Designing a nanobody against a primase's helicase-binding domain

A glutamate sits on one of the target's helices, right beside a glycine, offering a charged hydrogen-bond acceptor next to a spot with no side chain at all. The target is a DNA primase DnaB-helicase binding domain-containing protein from a Deltaproteobacteria bacterium, and the binder is a nanobody. All structures and binding changes here come from computation, not from experiments.

Target sequence: MVVRLMVHHPELIPAISGEKILDEFESPLLKRLGKELETLFQKRGKLDLKETLGSVDEGLRKRFFEYTFQESGVGGDQQKRILKDCIEKIRRNRLKRDETDLLRRIKEVEKEKGGKELEDLLVKHQELARKEKGLLKDNLRKG

Starting nanobody: EVQLVESGGGVVQPGGSLRLSCVASRIIFRLEAMAWYRQTPGNQRDWLATISSSGNTQYADSVKGRFTVSRDNAKNTVYLQMNSLRPEDTALYYCRDVFDGYWGQGTLVTVSS

Backbone model:
């Protein structure tokens, strides 16, 4: 899904690269294709069909050709919403991992002694929870 | 309505520096990827740089090493620091909300003796 989106909307490639979405969501073959598309886009600020077909190996070329000449199947606005939903899921998962680590640290500090360090950790936990809820509200407002 | 307002353009000599700003309103800025483009008369807008919501950056080869994109989420602002400016950098510069596709009005940079 993500690599197909990169082929049809190359302007999204730098953002997809910066959010590291390929590492989380694509098969090894499609991840390779996606990484090649990132490299080629940086050279010219766009994807060139002939340059891309000439730069990738035969297995990747077949997959790129299929995506290039397939009907989009999904409208451009819907594809961008799908991408935003994937990014927000990655961000939500990052926040949940941070929260889990913070709660583990809070339990450790409680067992030793509390005080200022515990208060600071609880404030950080509240901040992470607000960020997670803000991310969900942004989805509903834009959706 | 989303608004993107660029500023900081002007006239500089070759080798000079400028810092462009783009202030975004009515979006949750910390969750968006932001980009800079430029356009010369008669041409399409050229991508220059993108900064992800996490702060990761990507640059076109033509500006890598000379331009730096950054963001300040507390101010809803993305910046483009342009160093070692050349006459070919003369253009109208736009910021963009990448995922929703909004554009600013642009700010003009002229590099001339």
């Amino acid at each position: 899904m993500v690599v197909r989106l990169m082929v049809h909307h190359p302007e999204l490639i730098p953002a997809i690269s910066g959010e590291k979405i390929l590492d989380e969501f694509e098969s090894p073959l499609l991840k390779r294709l996606g990484k090649e598309l990132e490299t080629l886009f940086q050279k010219r600020g766009k994807l060139d069909l002939k340059e891309t077909l000439g730069s990738v190996d035969e297995g990747l070329r077949k997959r790129f050709f299929e995506y290039t000449f397939q009907e989009s199947g999904v409208g451009g606005d819907q594809q961008k919403r799908i991408l935003k939903d994937c990014i927000e899921k990655i961000r939500r998962n990052r926040l949940k991992r941070d929260e889990t680590d913070l709660l583990r640290r809070i339990k450790e500090v409680e067992k030793e002694k509390g005080g200022k360090e515990l208060e600071d950790l609880l404030v950080k936990h509240q901040e992470l929870a607000r960020k997670e809820k803000g991310l969900l509200k942004d989805n509903l407002r834009k959706g | 309505e989303v608004q993107l307002v660029e500023s900081g353009g002007g006239v500089v000599q070759p080798g000079g520096s400028l810092r462009l700003s783009c202030v975004a309103s009515r979006i949750i800025f910390r969750l968006e990827a932001m980009a800079w483009y430029r356009q010369t008369p008669g041409n399409q807008r050229d991508w220059l740089a993108t900064i992800s919501s996490s702060g990761n950056t990507q640059y076109a080869d033509s500006v890598k090493g000379r331009f730096t994109v950054s963001r300040d989420n507390a101010k809803n602002t993305v910046y483009l620091q342009m160093n070692s400016l050349r006459p070919e950098d003369t253009a109208l510069y736009y910021c963009r909300d990448v995922f929703d596709g909004y554009w600013g009005q642009g700010t003009l940079v002229t590099v001339s003796s």

Numbering is sequential along each chain, with no antibody scheme. At the start, the nanobody's CDR2 lies against that pair, the target's G18 and E19, while CDR3 reaches the target's A15, L83, K84 and I87. Replacements are always in the nanobody, and each variant is compared with the baseline, the best design up to that point.

The first variant is R96E+D100W in CDR3, and predicted affinity decreases sharply. R96 sits near the target's K80, a like charge, and D100 forms a salt bridge with its K84. The variant has no reliable placement on the target. Losing the bridge may outweigh any relief of repulsion, but the two replacements cannot be separated.

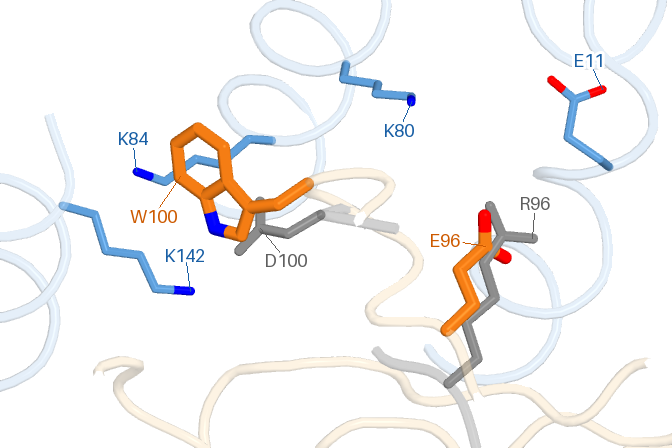
R96E+D100W near the target's K80 and K84, with old side chains gray, new ones orange and target residues blue. Dashes in these pictures mark polar contacts in a single prediction; the discussion ignores those that don't recur across predictions.

With R26G+N56H, computed binding goes down. R26 in CDR1 has no lasting contact, whereas N56 in CDR2 rests on the target's G18 and hydrogen-bonds to its backbone. The new complex is uncertain; a histidine ring may not reproduce that close fit.

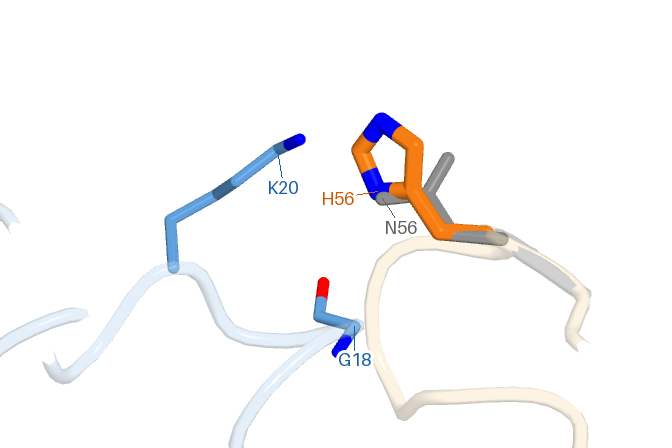
N56H beside the target's G18 and K20.

N56V+Q58V, both in CDR2, brings a large decrease in predicted affinity. Q58 touches the target's P14 and hydrogen-bonds to its S17 and Q42. Valine side chains can supply neither those bonds nor the one from N56, which may be why no dependable pose emerges.

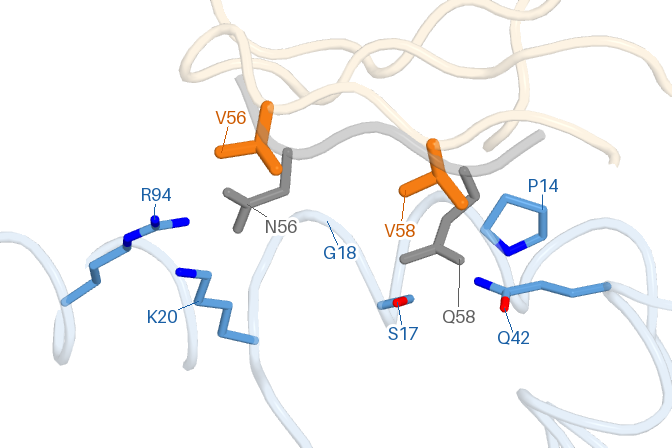
N56V+Q58V with the target's P14, S17, G18 and Q42.

Next is F99W in CDR3, and predicted affinity increases. The phenylalanine touches the target's A15, L83, K84 and I87. Tryptophan keeps A15 and I87 and trades the others for L12 and I16, while the nanobody's V98 also reaches A15. The larger ring probably fills this hydrophobic patch better. F99W joins the baseline.

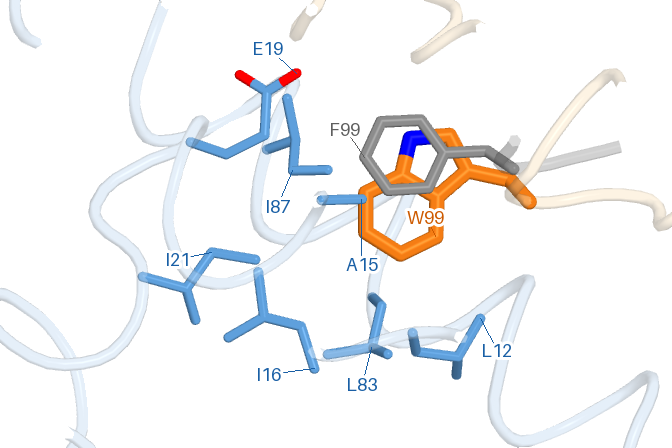
F99W among the target's L12, A15, I16, L83 and I87.

F29S+W99F sends computed binding far down. Position 29 in CDR1 makes no consistent contact with either side chain. Back at phenylalanine, position 99 keeps only the target's A15 and I87, and V98 loses A15, though the framework's W47 gains the target's G45. The smaller ring is a likely cause, but F29S may contribute.

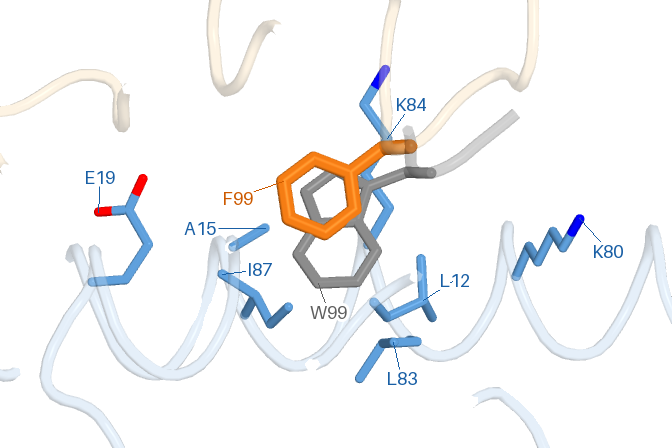
W99F near the target's L12, A15 and I87.

For S53A in CDR2, predicted affinity decreases. Serine hydrogen-bonds to the target's E19 through both backbone and side chain, and alanine keeps only the backbone bond. The neighboring S54 picks up bonds to E19, while V98 slips off the target's A15. Alanine seems to give up the hydroxyl while offering little in return.

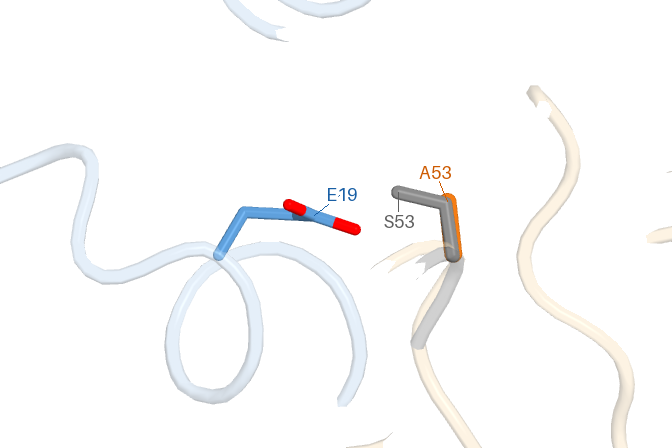
S53A beside the target's E19, with the old binder laid onto the new pose.

T50M, also in CDR2, lowers computed binding steeply. Both side chains touch the target's P14 and A15, and the only contact lost is between W47 and the target's Q42. That hardly explains so large a drop, though the longer methionine may crowd a tight space.

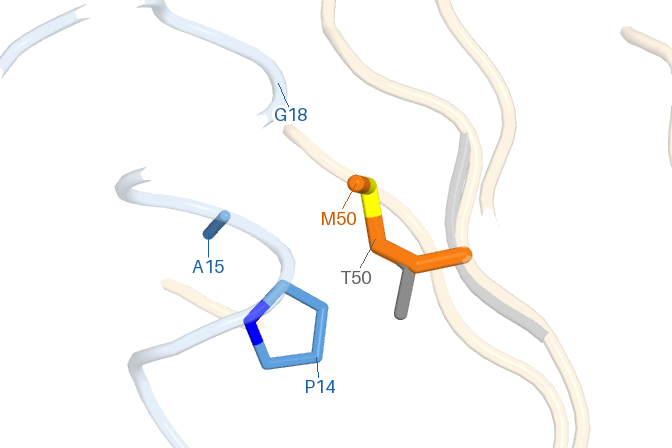
T50M against the target's P14, A15 and G18, with the old binder laid onto the new pose.

Under Y59S+W99L, predicted affinity falls a long way. Y59 in CDR2 only grazes the target's Q42, while W99 covers its L12, A15, I16 and I87. The variant cannot be placed with confidence. Leucine is hydrophobic but probably too small for the patch, although Y59S could share the blame.

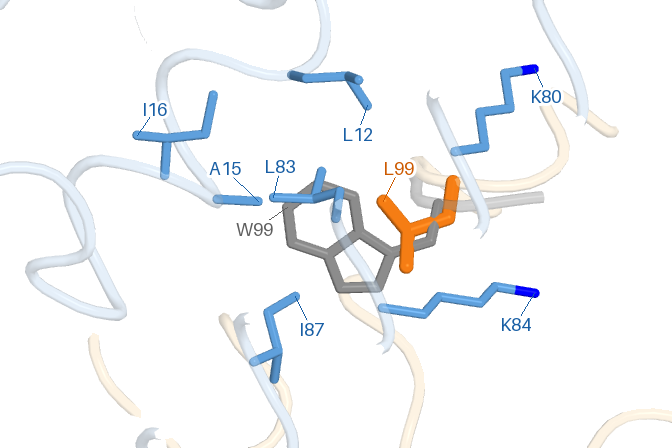
W99L with the target's L12, A15, I16 and I87.

The next variant, N56L+Q58L, takes computed binding down sharply and leaves the pose unresolved. Leucine is close to these amides in size but cannot make their hydrogen bonds to the target's G18, S17 and Q42. Together with the valine pair, this suggests that at least one of the two positions needs a polar group.

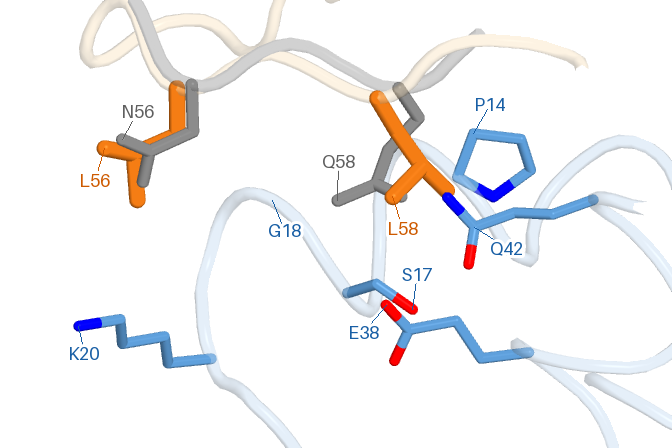
N56L+Q58L near the target's P14, S17, G18 and Q42.

With T50K+S52Y in CDR2, the decrease in predicted affinity is large. T50 lies against the target's P14 and A15, and S52 touches its G18 and E19 and hydrogen-bonds to the G18 backbone. No trustworthy complex forms, plausibly because two bulky side chains hold the loop off the helix.

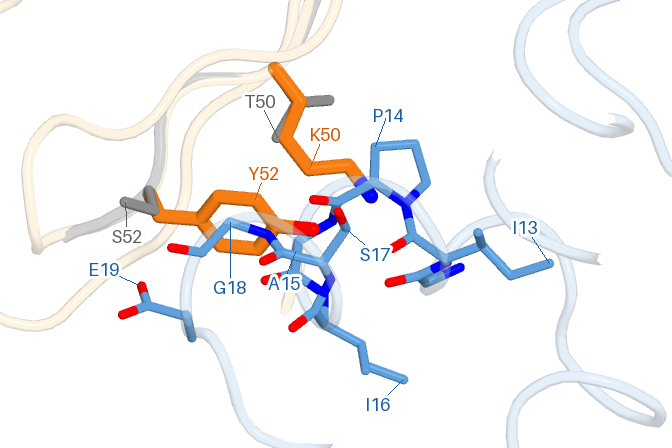
T50K+S52Y by the target's P14, A15, G18 and E19, with the variant laid onto the earlier design's pose.

S53V+Q58N follows, and computed binding goes up. V53 loses the side-chain bond to the target's E19 but keeps the backbone one, adds a backbone bond to R94, and nestles against I90 and R94. Valine thus supplies nonpolar contact that alanine does not. The shorter N58 keeps the target's P14 and Q42 and exchanges a hydrogen bond to S17 for one to E38.

Elsewhere, S52 and S54 gain hydrogen bonds to E19 and I28 in CDR1 reaches the target's L135. S52 no longer nestles against E19, and V98 and W99 lose A15 and I16 respectively. Neither replacement can take the credit alone, and both enter the baseline.

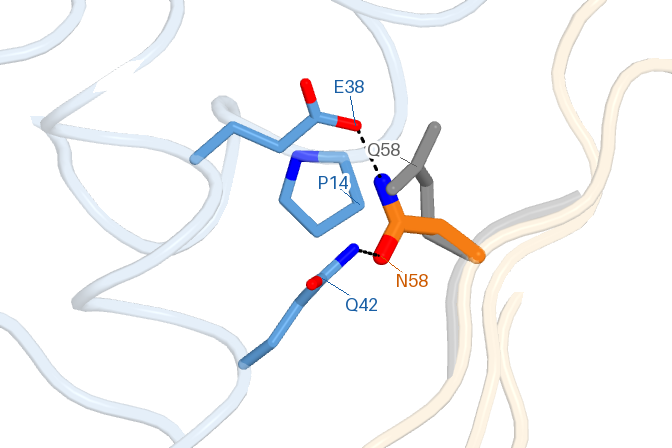
Q58N with the target's P14, E38 and Q42, with the old binder laid onto the new pose.

Now W99F is tried by itself, and predicted affinity decreases greatly. Tryptophan here touches the target's L12, A15, I87 and I90. Phenylalanine keeps the first three but has K84 in place of I90, and L31 in CDR1 loses the target's R91. This isolates position 99 and supports the idea that the patch prefers the larger ring.

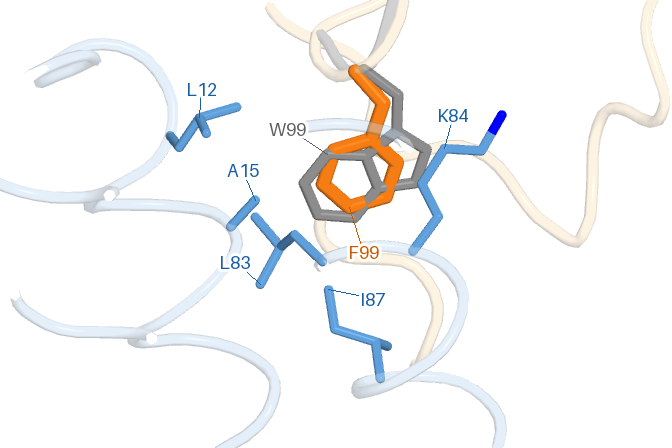
W99F among the target's L12, A15, K84 and I87, with the old binder laid onto the new pose.

For I27Q+S54L, computed binding goes far down, with no well-defined pose. I27 in CDR1 has no regular target contact, while S54 bonds to the target's E19 through backbone and hydroxyl. Leucine removes the hydroxyl, though either replacement could be responsible.

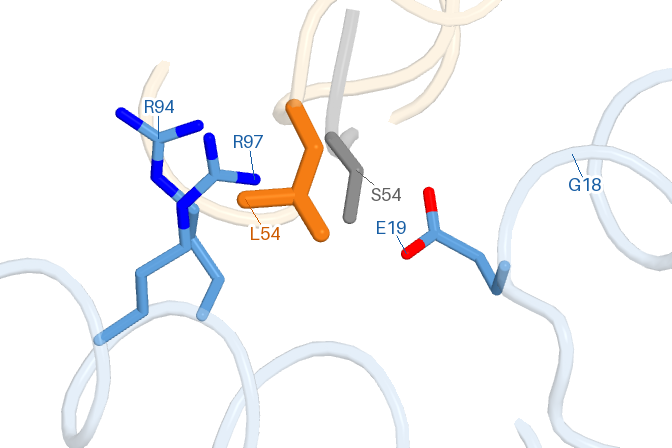
S54L near the target's E19, R94 and R97, with the variant laid onto the earlier design's pose.

I27Y alone produces a steep drop in predicted affinity, and the placement becomes uncertain. Contacts do not explain this, since I27 has none that persist. It may help shape CDR1, where its neighbors meet the target.

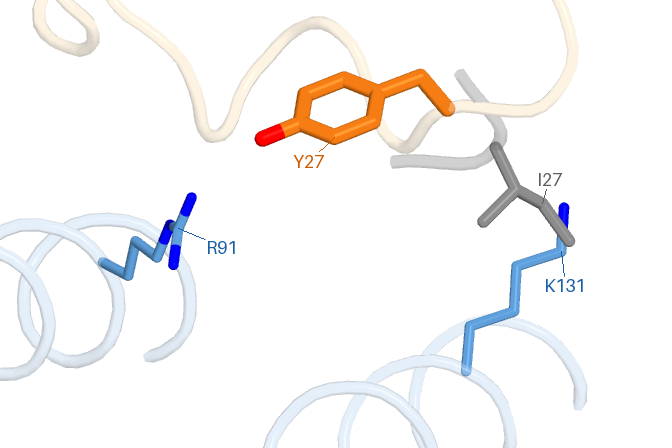
I27Y near the target's R91 and K131, with the variant laid onto the earlier design's pose.

With I27E+S54A, computed binding falls heavily, again without a credible pose. Alanine adds no bulk but cannot make the hydroxyl's bond to the target's E19. Glutamate also puts a charge at a position already sensitive to change, so the cause remains ambiguous.

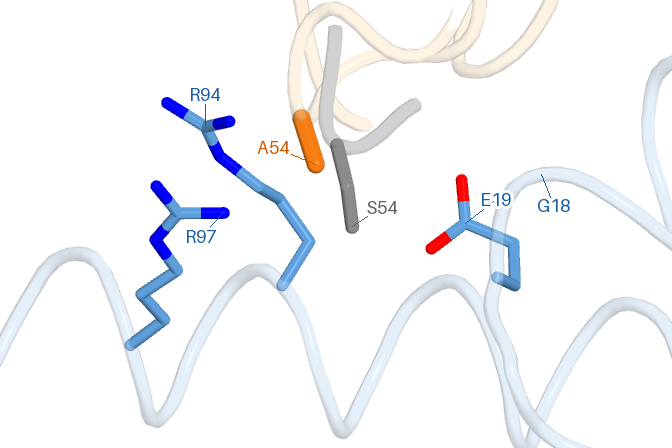
S54A beside the target's G18 and E19, with the variant laid onto the earlier design's pose.

Tested singly, S54L decreases predicted affinity by a wide margin and leaves no reliable complex. This replacement is therefore enough without any change at 27. It likely costs the side-chain bond to the target's E19 while putting a greasy group beside that charge.

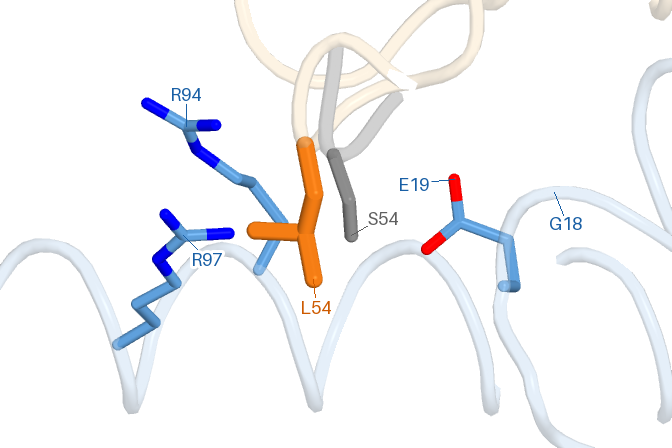
S54L with the target's E19, R94 and R97, with the variant laid onto the earlier design's pose.

S52R makes computed binding go down sharply. Serine sits against the target's G18 and hydrogen-bonds to its backbone and to E19. Arginine might seem a natural partner for glutamate, but the variant finds no convincing pose. As with tyrosine here, there is probably too little room.

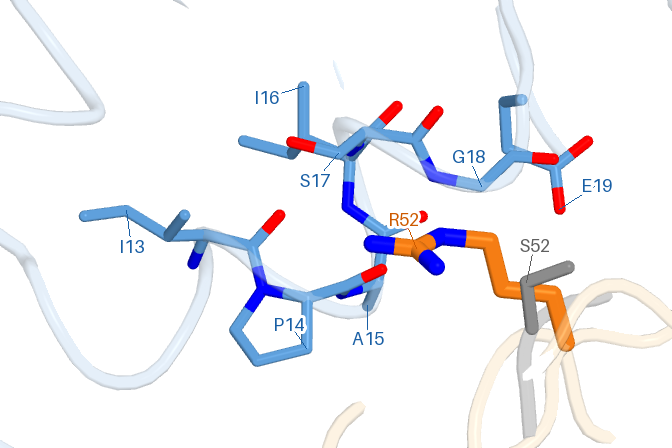
S52R by the target's G18 and E19, with the variant laid onto the earlier design's pose.

The best design overall carries S53V+Q58N+F99W. Its predicted affinity is far higher than the start's, and its modelled interface is moderately confident.

Final nanobody: EVQLVESGGGVVQPGGSLRLSCVASRIIFRLEAMAWYRQTPGNQRDWLATISVSGNTNYADSVKGRFTVSRDNAKNTVYLQMNSLRPEDTALYYCRDVWDGYWGQGTLVTVSS

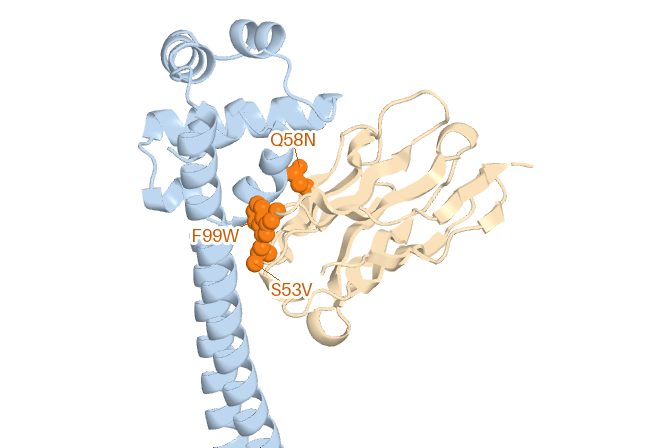
The final complex, with the target pale blue, the binder pale orange and side chains that differ from the start as orange spheres.

The predictions favor a binder that combines one large aromatic with a close-fitting, mostly polar CDR2. Tryptophan at 99 suits the target's L12, A15, I87 and I90. Small hydroxyl side chains suit 50, against the target's P14 and A15, and 52 and 54, which bond to its E19. Asparagine at 56 meets the target's G18 backbone. Valine at 53 against I90 and R94 and asparagine at 58 between E38 and Q42 are favored as a pair.

Around this core, the nanobody's R30 forms modelled salt bridges with the target's D98 and E132, its E32 and D100 pair with R91, and its W47 covers P14 and F41, although none of these is tested alone. The predictions argue against a smaller side chain at 99, bulk at 50 or 52, alanine at 53, leucine at 54, and nonpolar residues at both 56 and 58. They also favor leaving I27 in place, even though it makes no lasting contact with the target.